This site on a secreted protein poses a mixed chemical problem: a cluster of aspartates lies beside a hydrophobic patch, bordered by loops with exposed backbone. A binder has to cover the nonpolar surface while compensating any charged or polar groups it cuts off from water.

The target sequence: MPAPLLFLDVDGVLNPVCPDPEAGFETHTLLGYRVLLSPRHGDWLRELAEHYQLCWATTWEDQANVHISPLLGLPELPVVHFAGYVPQPDDPRVPLMDLFRAFKWAPLLRFADGRPFAWVDDLIPGRLVRNSRLRRDRLLLPVDPGEGLQRHHVDRLLKRPPAARRRPRTD

The starting design, a 64-residue minibinder that presents two helices: MKKTLEEVLSEQATFAAAFMKELRDALDDADDDDDDRDDLRDLIEVVSIKFQRMLYQTVLLYLQ

Modelled complex:
């Protein structure tokens, strides 16, 4: 059985706003922007890669493989693409925050194509998180953008990875 | 009809401006003792970064 996918965001997850000063974050200037990355996250992602197929699901898109992957000691990862997205509200009464939080969802579902997956991001609609708890093949894990990815998120991903729906045995 | 680079960037920038205004208005309206003020500041910063990435990637898409 193929490993479940793990969709990874960068900004707010691996590049947090106000990280713990003791967590080993190092400042980088990438594409003219200040980016904070920690080798600790590289170590954790390599651990997760033993159980998941890691994928970039970030507005960095292909640039994540150019700039982020090598700094974290990761290989090039598959990339989910969102470029050219323009929010198109179906109902003008829908708050802009909900539209922006949801823009990755359809592309992620298409990319997964029925495979079990986890999604680690700081902007996940709360309804999707609640609904995912009814499914064994999905694990949506919101992260605080101030802190970023923490060890307890990694432990949860390792303890109970998403799994395909169990088929009855034919023996 | 396929949109031009200028049309897509204009629409993205219009959305970003409206969205950032909405977030900043929410921050200005929050009471000083609101537990969510720091969370809202973090959200504003990360959303700003994500918009910058989105606009950059749109330009790259059209230049390829």
């Amino acid at each position: 059985m193929p490993a479940p996918l793990l969709f990874l965001d960068v900004d707010g997850v691996l590049n947090p706003v106000c990280p713990d000063p003791e967590a080993g974050f190092e400042t980088h200037t990438l594409l003219g922007y200040r980016v904070l990355l920690s080798p600790r996250h590289g170590d954790w992602l390599r651990e997760l890669a033993e159980h998941y197929q890691l994928c970039w699901a970030t507005t960095w898109e292909d640039q994540a493989n150019v700039h982020i992957s090598p700094l974290l000691g990761l290989p090039e990862l598959p990339v989910v693409h969102f470029a050219g997205y323009v929010p198109q509200p179906d109902d003008p009464r829908v708050p802009l925050m909900d539209l922006f939080r949801a823009f990755k969802w359809a592309p992620l579902l298409r990319f997964a194509d029925g495979r079990p997956f986890a999604w680690v991001d700081d902007l996940i609609p709360g309804r999707l998180v609640r609904n995912s708890r009814l499914r064994r093949d999905r694990l949506l894990l919101p992260v605080d953008p101030g802190e970023g990815l923490q060890r307890h998120h990694v432990d949860r991903l390792l303890k109970r990875p998403p799994a395909a729906r169990r088929r009855p045995r034919t023996d | 009809m396929k949109k031009t680079l200028e049309e897509v960037l204009s629409e993205q920038a219009t959305f970003a401006a409206a969205f950032m205004k909405e977030l900043r208005d929410a921050l200005d309206d929050a009471d000083d003792d609101d537990d969510d003020r720091d969370d809202l500041r973090d959200l504003i910063e990360v959303v700003s970064i994500k918009f910058q990435r989105m606009l950059y990637q749109t330009v790259l898409l059209y230049l390829q």

All structures and outcomes here are computed predictions, with no laboratory measurement behind them. Each mutant is compared with the parent sequence, the best design up to that point. Mutated residues always belong to the binder, and the partners they touch belong to the target.

The first mutant has aspartate in place of Gln12, which hydrogen-bonds to the Tyr85 backbone, and isoleucine in place of Met54, which lies against Phe100 and Phe103. The prediction is that the pair probably impairs binding. No reliable placement emerges, and neither mutation can be blamed alone.

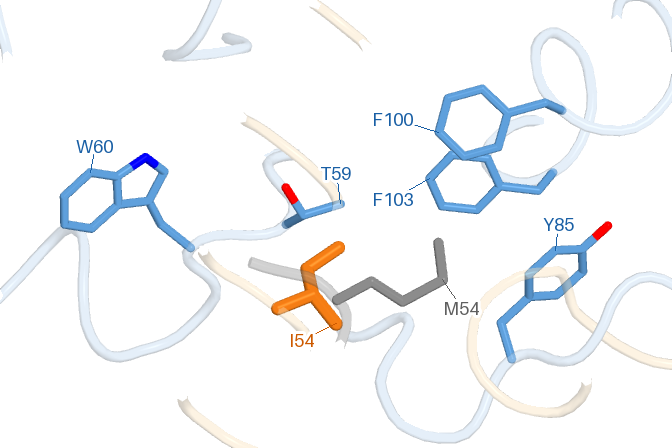
Isoleucine in place of Met54, overlaid on the parent's pose near target Phe100 and Phe103, with the old side chain gray, the new one orange and target residues blue. Each close-up shows one of several predicted models, with close polar atoms joined by dashes; a bond that most other predictions lack is treated as absent in the text.

Next comes tyrosine in place of Phe51, which rests on Phe100. Predicted verdict: a loss. The binding position becomes uncertain, perhaps because the added hydroxyl finds no partner in nonpolar surroundings.

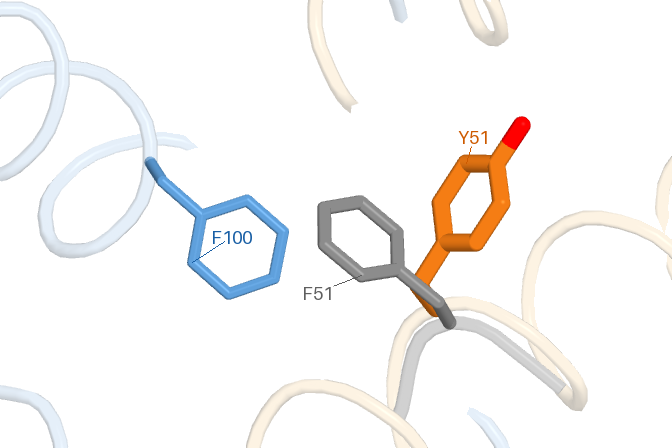
Tyrosine in place of Phe51, beside target Phe100.

The binder is altered by leucine in place of Val8, which touches Gly84, and threonine in place of Arg53, which salt-bridges target Asp11 and meets Thr59 and Trp60. Its modelled grip tightens, and this becomes the parent sequence. Leu8 only grazes Gly84, while Thr53 hydrogen-bonds to Thr59 and contacts Tyr33 and Trp60. The shorter side chain may let the second helix settle closer, since binder Lys50 and Met54 also gain contact with Thr59, but neither mutation is tested alone.

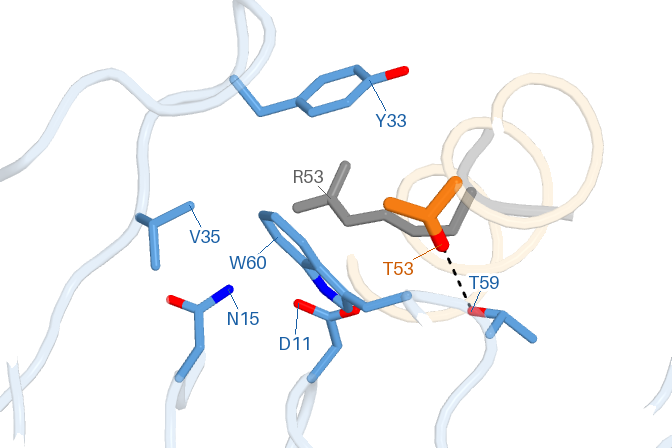
Threonine in place of Arg53, among target Asp11, Tyr33, Thr59 and Trp60.

Aspartate in place of Phe19, which covers Leu96, Met97 and Phe100, comes with arginine in place of Glu22, which touches Leu96. Think of these as a large downgrade to predicted binding. No dependable complex results. A carboxylate facing the hydrophobic patch is a plausible cause, though the arginine may contribute.

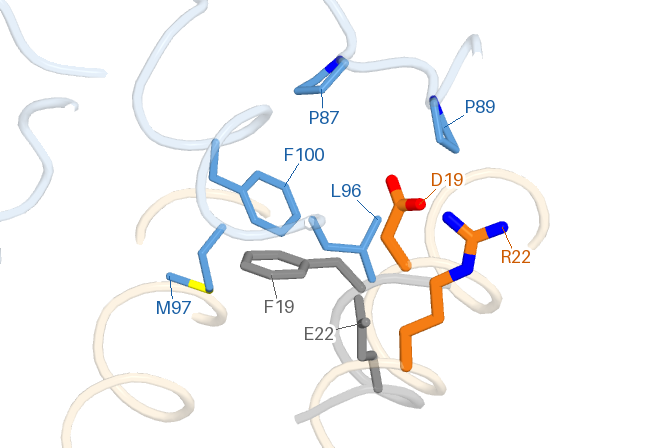
Aspartate in place of Phe19 and arginine in place of Glu22, near target Leu96, Met97 and Phe100.

Lysine in place of Glu11 reverses a charge that just brushes Val86 and Gln88. The computed guess is that this strengthens binding, and it is carried forward. Lys11 rests more fully against Gln88, possibly thanks to its longer reach.

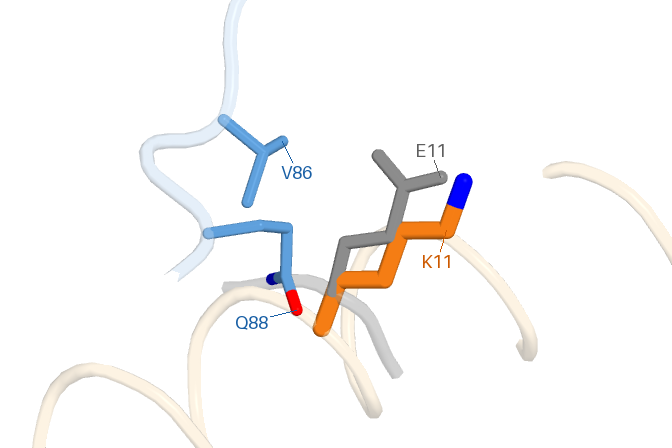
Lysine in place of Glu11, beside target Val86 and Gln88.

Isoleucine in place of Lys11, which leans on Gln88, is paired with glutamine in place of Leu23, which skims Met97. For this mutant, the expected strength of binding shrinks sharply. Its placement is unresolved, so the cause could be lost reach toward Gln88, added polarity beside Met97, or both.

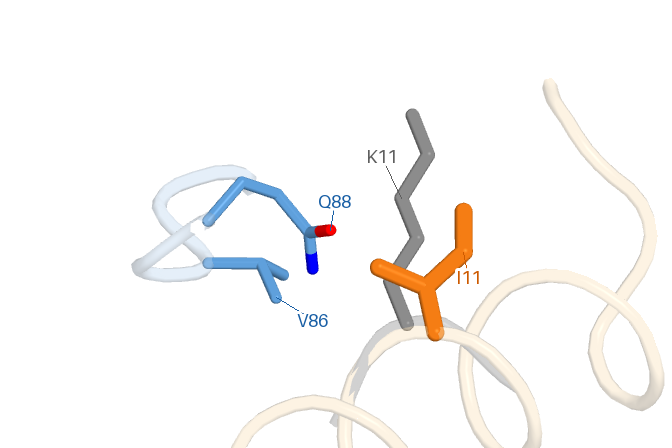
Isoleucine in place of Lys11, overlaid on the parent's pose near target Val86 and Gln88.

Valine in place of Phe19, on the hydrophobic patch, accompanies glutamate in place of Asp31, a loop residue with no lasting target contact. Together they probably improve binding, as modelled, and both are kept. Val19 retains Leu96 and Met97 but leaves Phe100, while Glu31 still has no steady partner. Binder Glu22 gains contact with Pro95 and a hydrogen bond to the Met97 backbone, suggesting that less bulk lets the first helix approach.

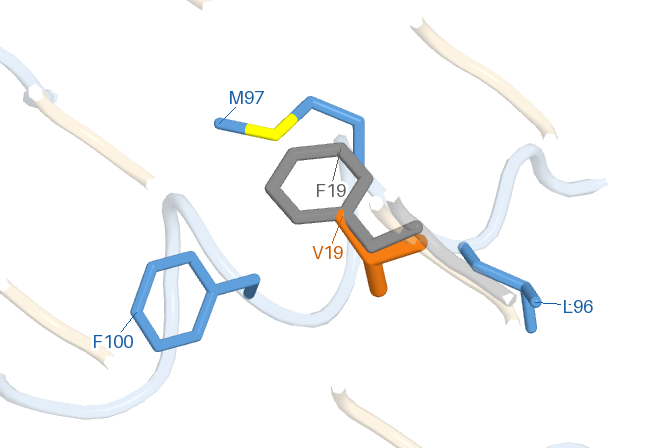
Valine in place of Phe19, facing target Leu96, Met97 and Phe100.

Threonine in place of Leu8, which touches Gly84, comes with histidine in place of Gln52, which hydrogen-bonds to Tyr33. Computed verdict: neutral, so the parent sequence stands. Thr8 adds Val86, and His52 stays against Tyr33 while bonding to the target's Leu31 backbone, apparently an even exchange.

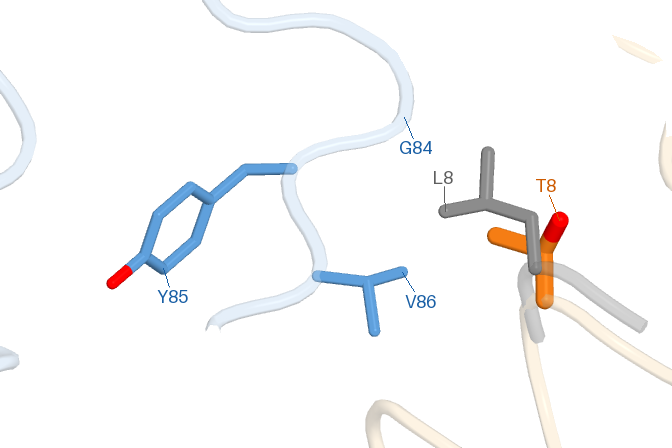
Threonine in place of Leu8, near target Gly84, Tyr85 and Val86.

The binder next takes isoleucine in place of Lys50, which salt-bridges Asp9, Asp121 and Asp122, and phenylalanine in place of Gln52, the partner of Tyr33. Its predicted grip loosens greatly. The binder adopts a different pose, with Ile50 lacking steady contact and Phe52 on Phe100 and Phe103. Losing the charge that compensates the aspartates is the likeliest cause, although it is not isolated.

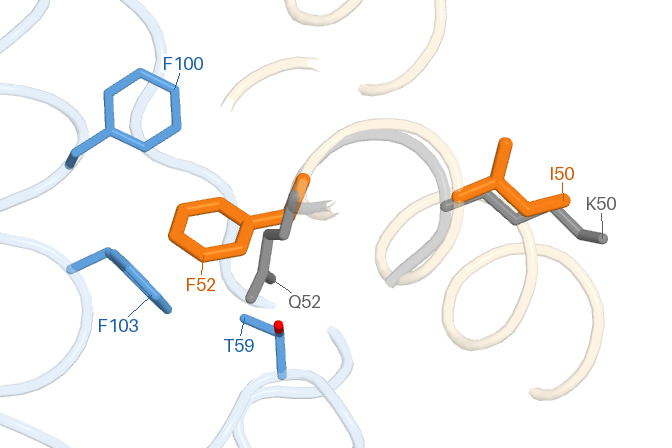
Isoleucine in place of Lys50 and phenylalanine in place of Gln52, with the old binder overlaid on the new pose near target Thr59, Phe100 and Phe103.

Glutamate in place of Lys11, now against Val86, is combined with serine in place of Gln57, which bonds to the Trp60 backbone and touches Glu61. Think of the pair as an upgrade to modelled binding, giving a new parent sequence. Glu11 keeps Val86, while Ser57 keeps Glu61 and bonds to the Thr59 backbone instead. Lys11 has already lost Gln88 by this stage, which may explain why it can be given up.

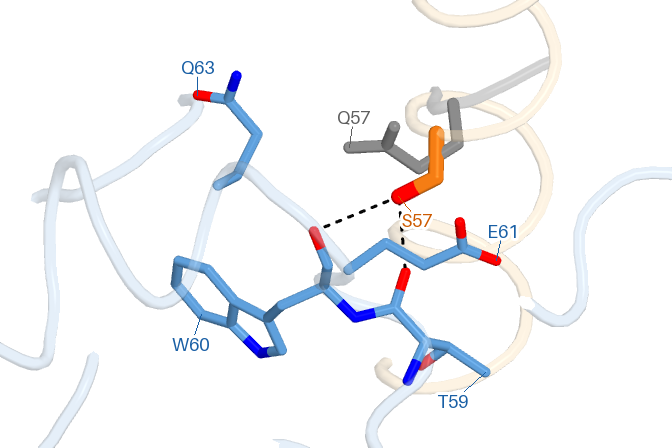
Serine in place of Gln57, beside target Thr59, Trp60 and Glu61.

Arginine in place of Glu22, which touches Pro95 and bonds to the Leu96 and Met97 backbone, joins phenylalanine in place of Val47, which meets Met97 and Phe100. My guess from the prediction is that they weaken binding severely. Arg22 merely grazes Leu96, and Phe47 touches Phe100 while binder Phe51 loses it. Arginine cannot accept hydrogen bonds as glutamate does, and the new ring may crowd its neighbor.

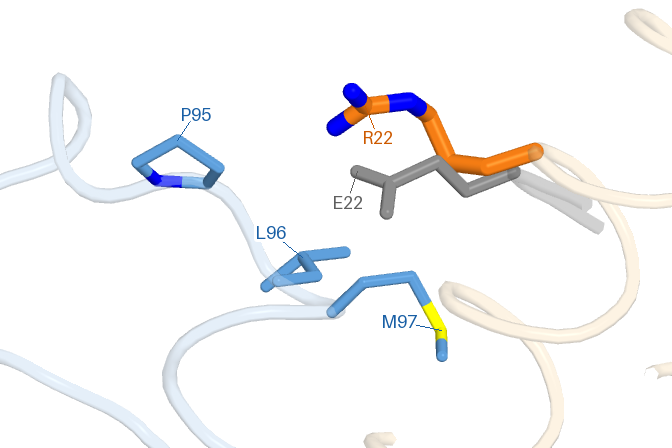
Arginine in place of Glu22, near target Pro95, Leu96 and Met97.

Glutamine in place of Glu45, which lies on Val17, comes with tyrosine in place of Gln52, now only brushing Tyr33. For this mutant, predicted binding strength persists, and the parent sequence stays. Gln45 keeps Val17, and Tyr52 meets target Leu31 and Tyr33, bonding to the former's backbone. These added contacts bring no evident benefit.

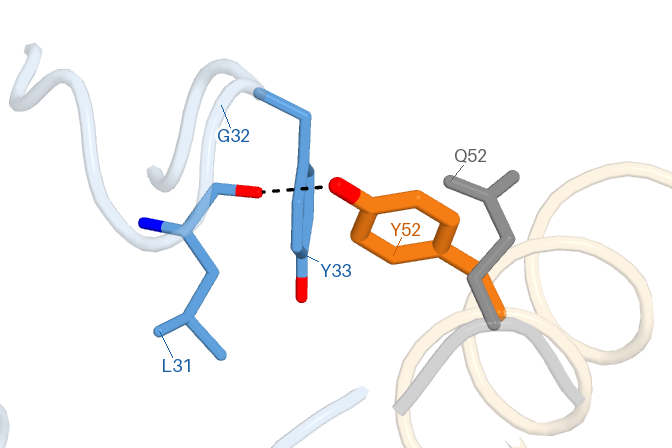
Tyrosine in place of Gln52, beside target Leu31, Gly32 and Tyr33.

Glutamine in place of Ile49, which touches target Asp11, probably makes no difference to computed binding and is not retained. Gln49 adds Tyr33 and a hydrogen bond to Asn15, perhaps offset by contacts that binder Val46 and Lys50 lose.

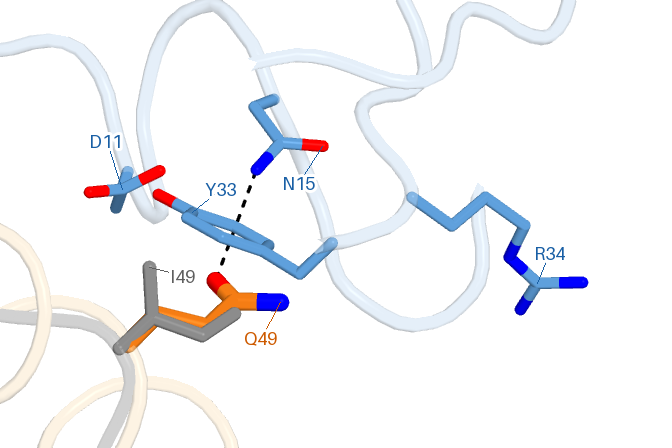
Glutamine in place of Ile49, among target Asp11, Asn15 and Tyr33.

Lysine in place of Asp42 and glutamine in place of Glu45 remove two acids that touch Val17, the first also near the like-charged Asp144. Predicted verdict: neutral, and neither is kept. Lys42 moves to Gly146 and Gln45 stays on Val17. Any relief of repulsion may be balanced by binder Lys50 losing its bridge to Asp121.

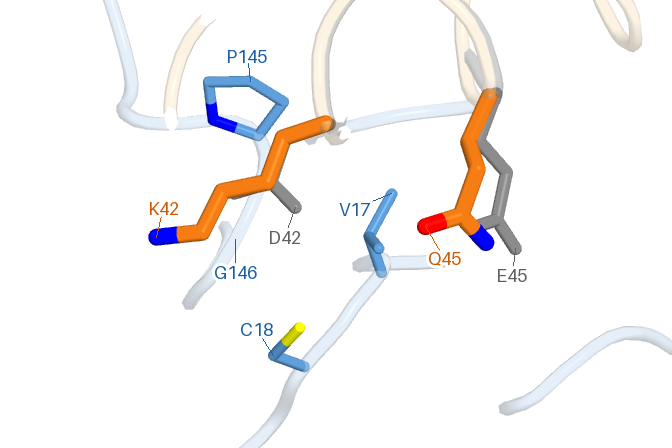
Lysine in place of Asp42 and glutamine in place of Glu45, near target Val17 and Gly146.

The binder is altered by leucine in place of Gln12, which bonds to the Tyr85 backbone. Its modelled grip stays as it was, as does the parent sequence. Leu12 rests on Val86, so nonpolar contact may substitute for the hydrogen bond.

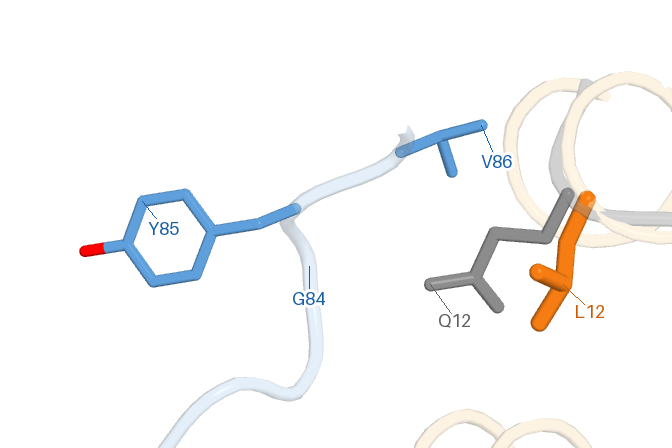
Leucine in place of Gln12, beside target Tyr85 and Val86.

Tyrosine in place of Ala18, which scarcely reaches Leu96, accompanies valine in place of Glu45, on Val17. Think of these as neutral for expected binding, with neither carried forward. Tyr18 lies against Leu96 and Val45 keeps Val17, contacts that may be too peripheral to matter.

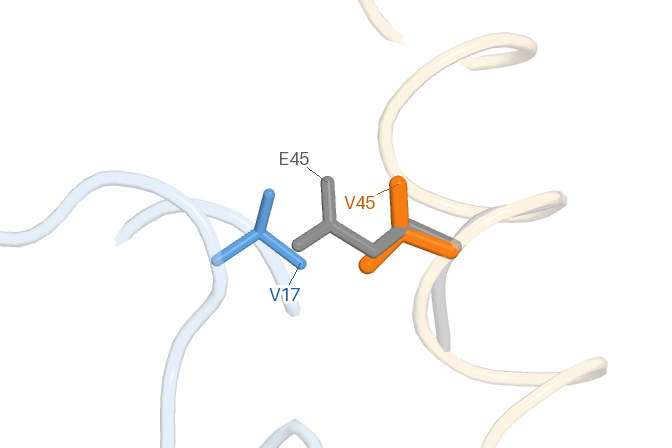
Valine in place of Glu45, against target Val17.

Valine in place of Leu8, which touches Gly84 and Val86, and glutamine in place of Ser57, bonded to the Thr59 backbone, restore two starting residues. The computed guess is that binding is unchanged, so the parent sequence holds. Val8 keeps Val86 and Gln57 bonds to the Trp60 backbone again. This cautions against crediting leucine or serine alone for the earlier gains.

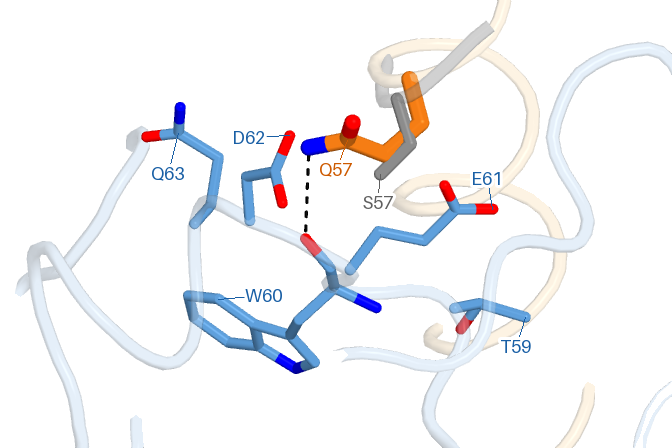
Glutamine in place of Ser57, beside target Thr59, Trp60 and Glu61.

Lysine in place of Asp42, near Val17 and Asp144, now appears alone. For this mutant, modelled binding strength persists, and the mutation is set aside. Lys42 touches Cys18 and Gly146, and the level outcome suggests that repulsion from Asp144 costs little.

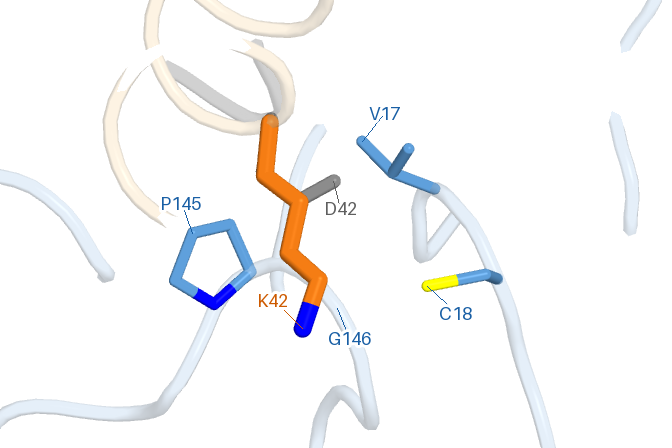
Lysine in place of Asp42, near target Val17, Cys18 and Gly146.

Aspartate in place of Glu11, on Val86, comes with lysine in place of Phe15, which nestles among Pro87, Leu96, Leu99 and Phe100. By prediction, they probably impair binding greatly. The binder's Asp11 has no steady contact, Lys15 reaches only Val86 and Pro87, and binder Glu22 and Val47 also lose contacts. Trading a ring for a charge in this hydrophobic hollow is the likelier cause, though the pair is not separated.

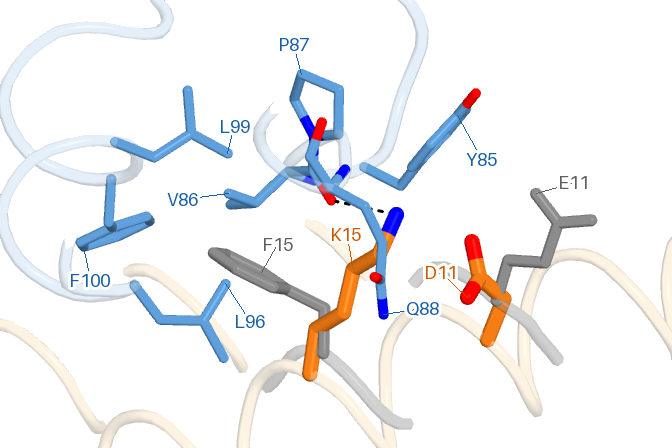
Lysine in place of Phe15 and aspartate in place of Glu11, near target Val86, Pro87, Leu96 and Phe100.

The best design overall differs from the start by Leu8, Val19, Glu31, Thr53 and Ser57. It is predicted to bind far better, with a confidently modelled interface.

Its sequence: MKKTLEELLSEQATFAAAVMKELRDALDDAEDDDDDRDDLRDLIEVVSIKFQTMLYSTVLLYLQ

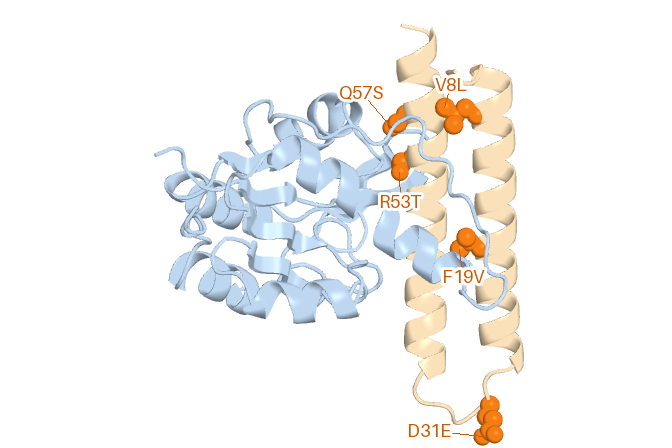
The whole final complex, with the target pale blue, the binder pale orange and side chains that differ from the start as orange spheres.

For this target, the predictions favor a lysine at binder position 50 to meet the target's Asp9, Asp121 and Asp122. They favor nonpolar cover for target Leu96, Met97 and Phe100, supplied by phenylalanines at binder positions 15 and 51, valines at 19 and 47, and leucine at 23. Beside that patch, glutamate at 22 accepts backbone hydrogen bonds. Around target Thr59 and Trp60, a small polar residue at 53 fits well, with either serine or glutamine at 57.

Binder positions 8, 18, 42, 45, 49 and 52 tolerate some variety, and extra contacts there need not help. The predictions disfavor tyrosine at 51. On the less certain evidence of paired mutations, they also disfavor removing Lys50, putting charge at 15 or 19, reversing the charge at 22, and adding bulk at 47.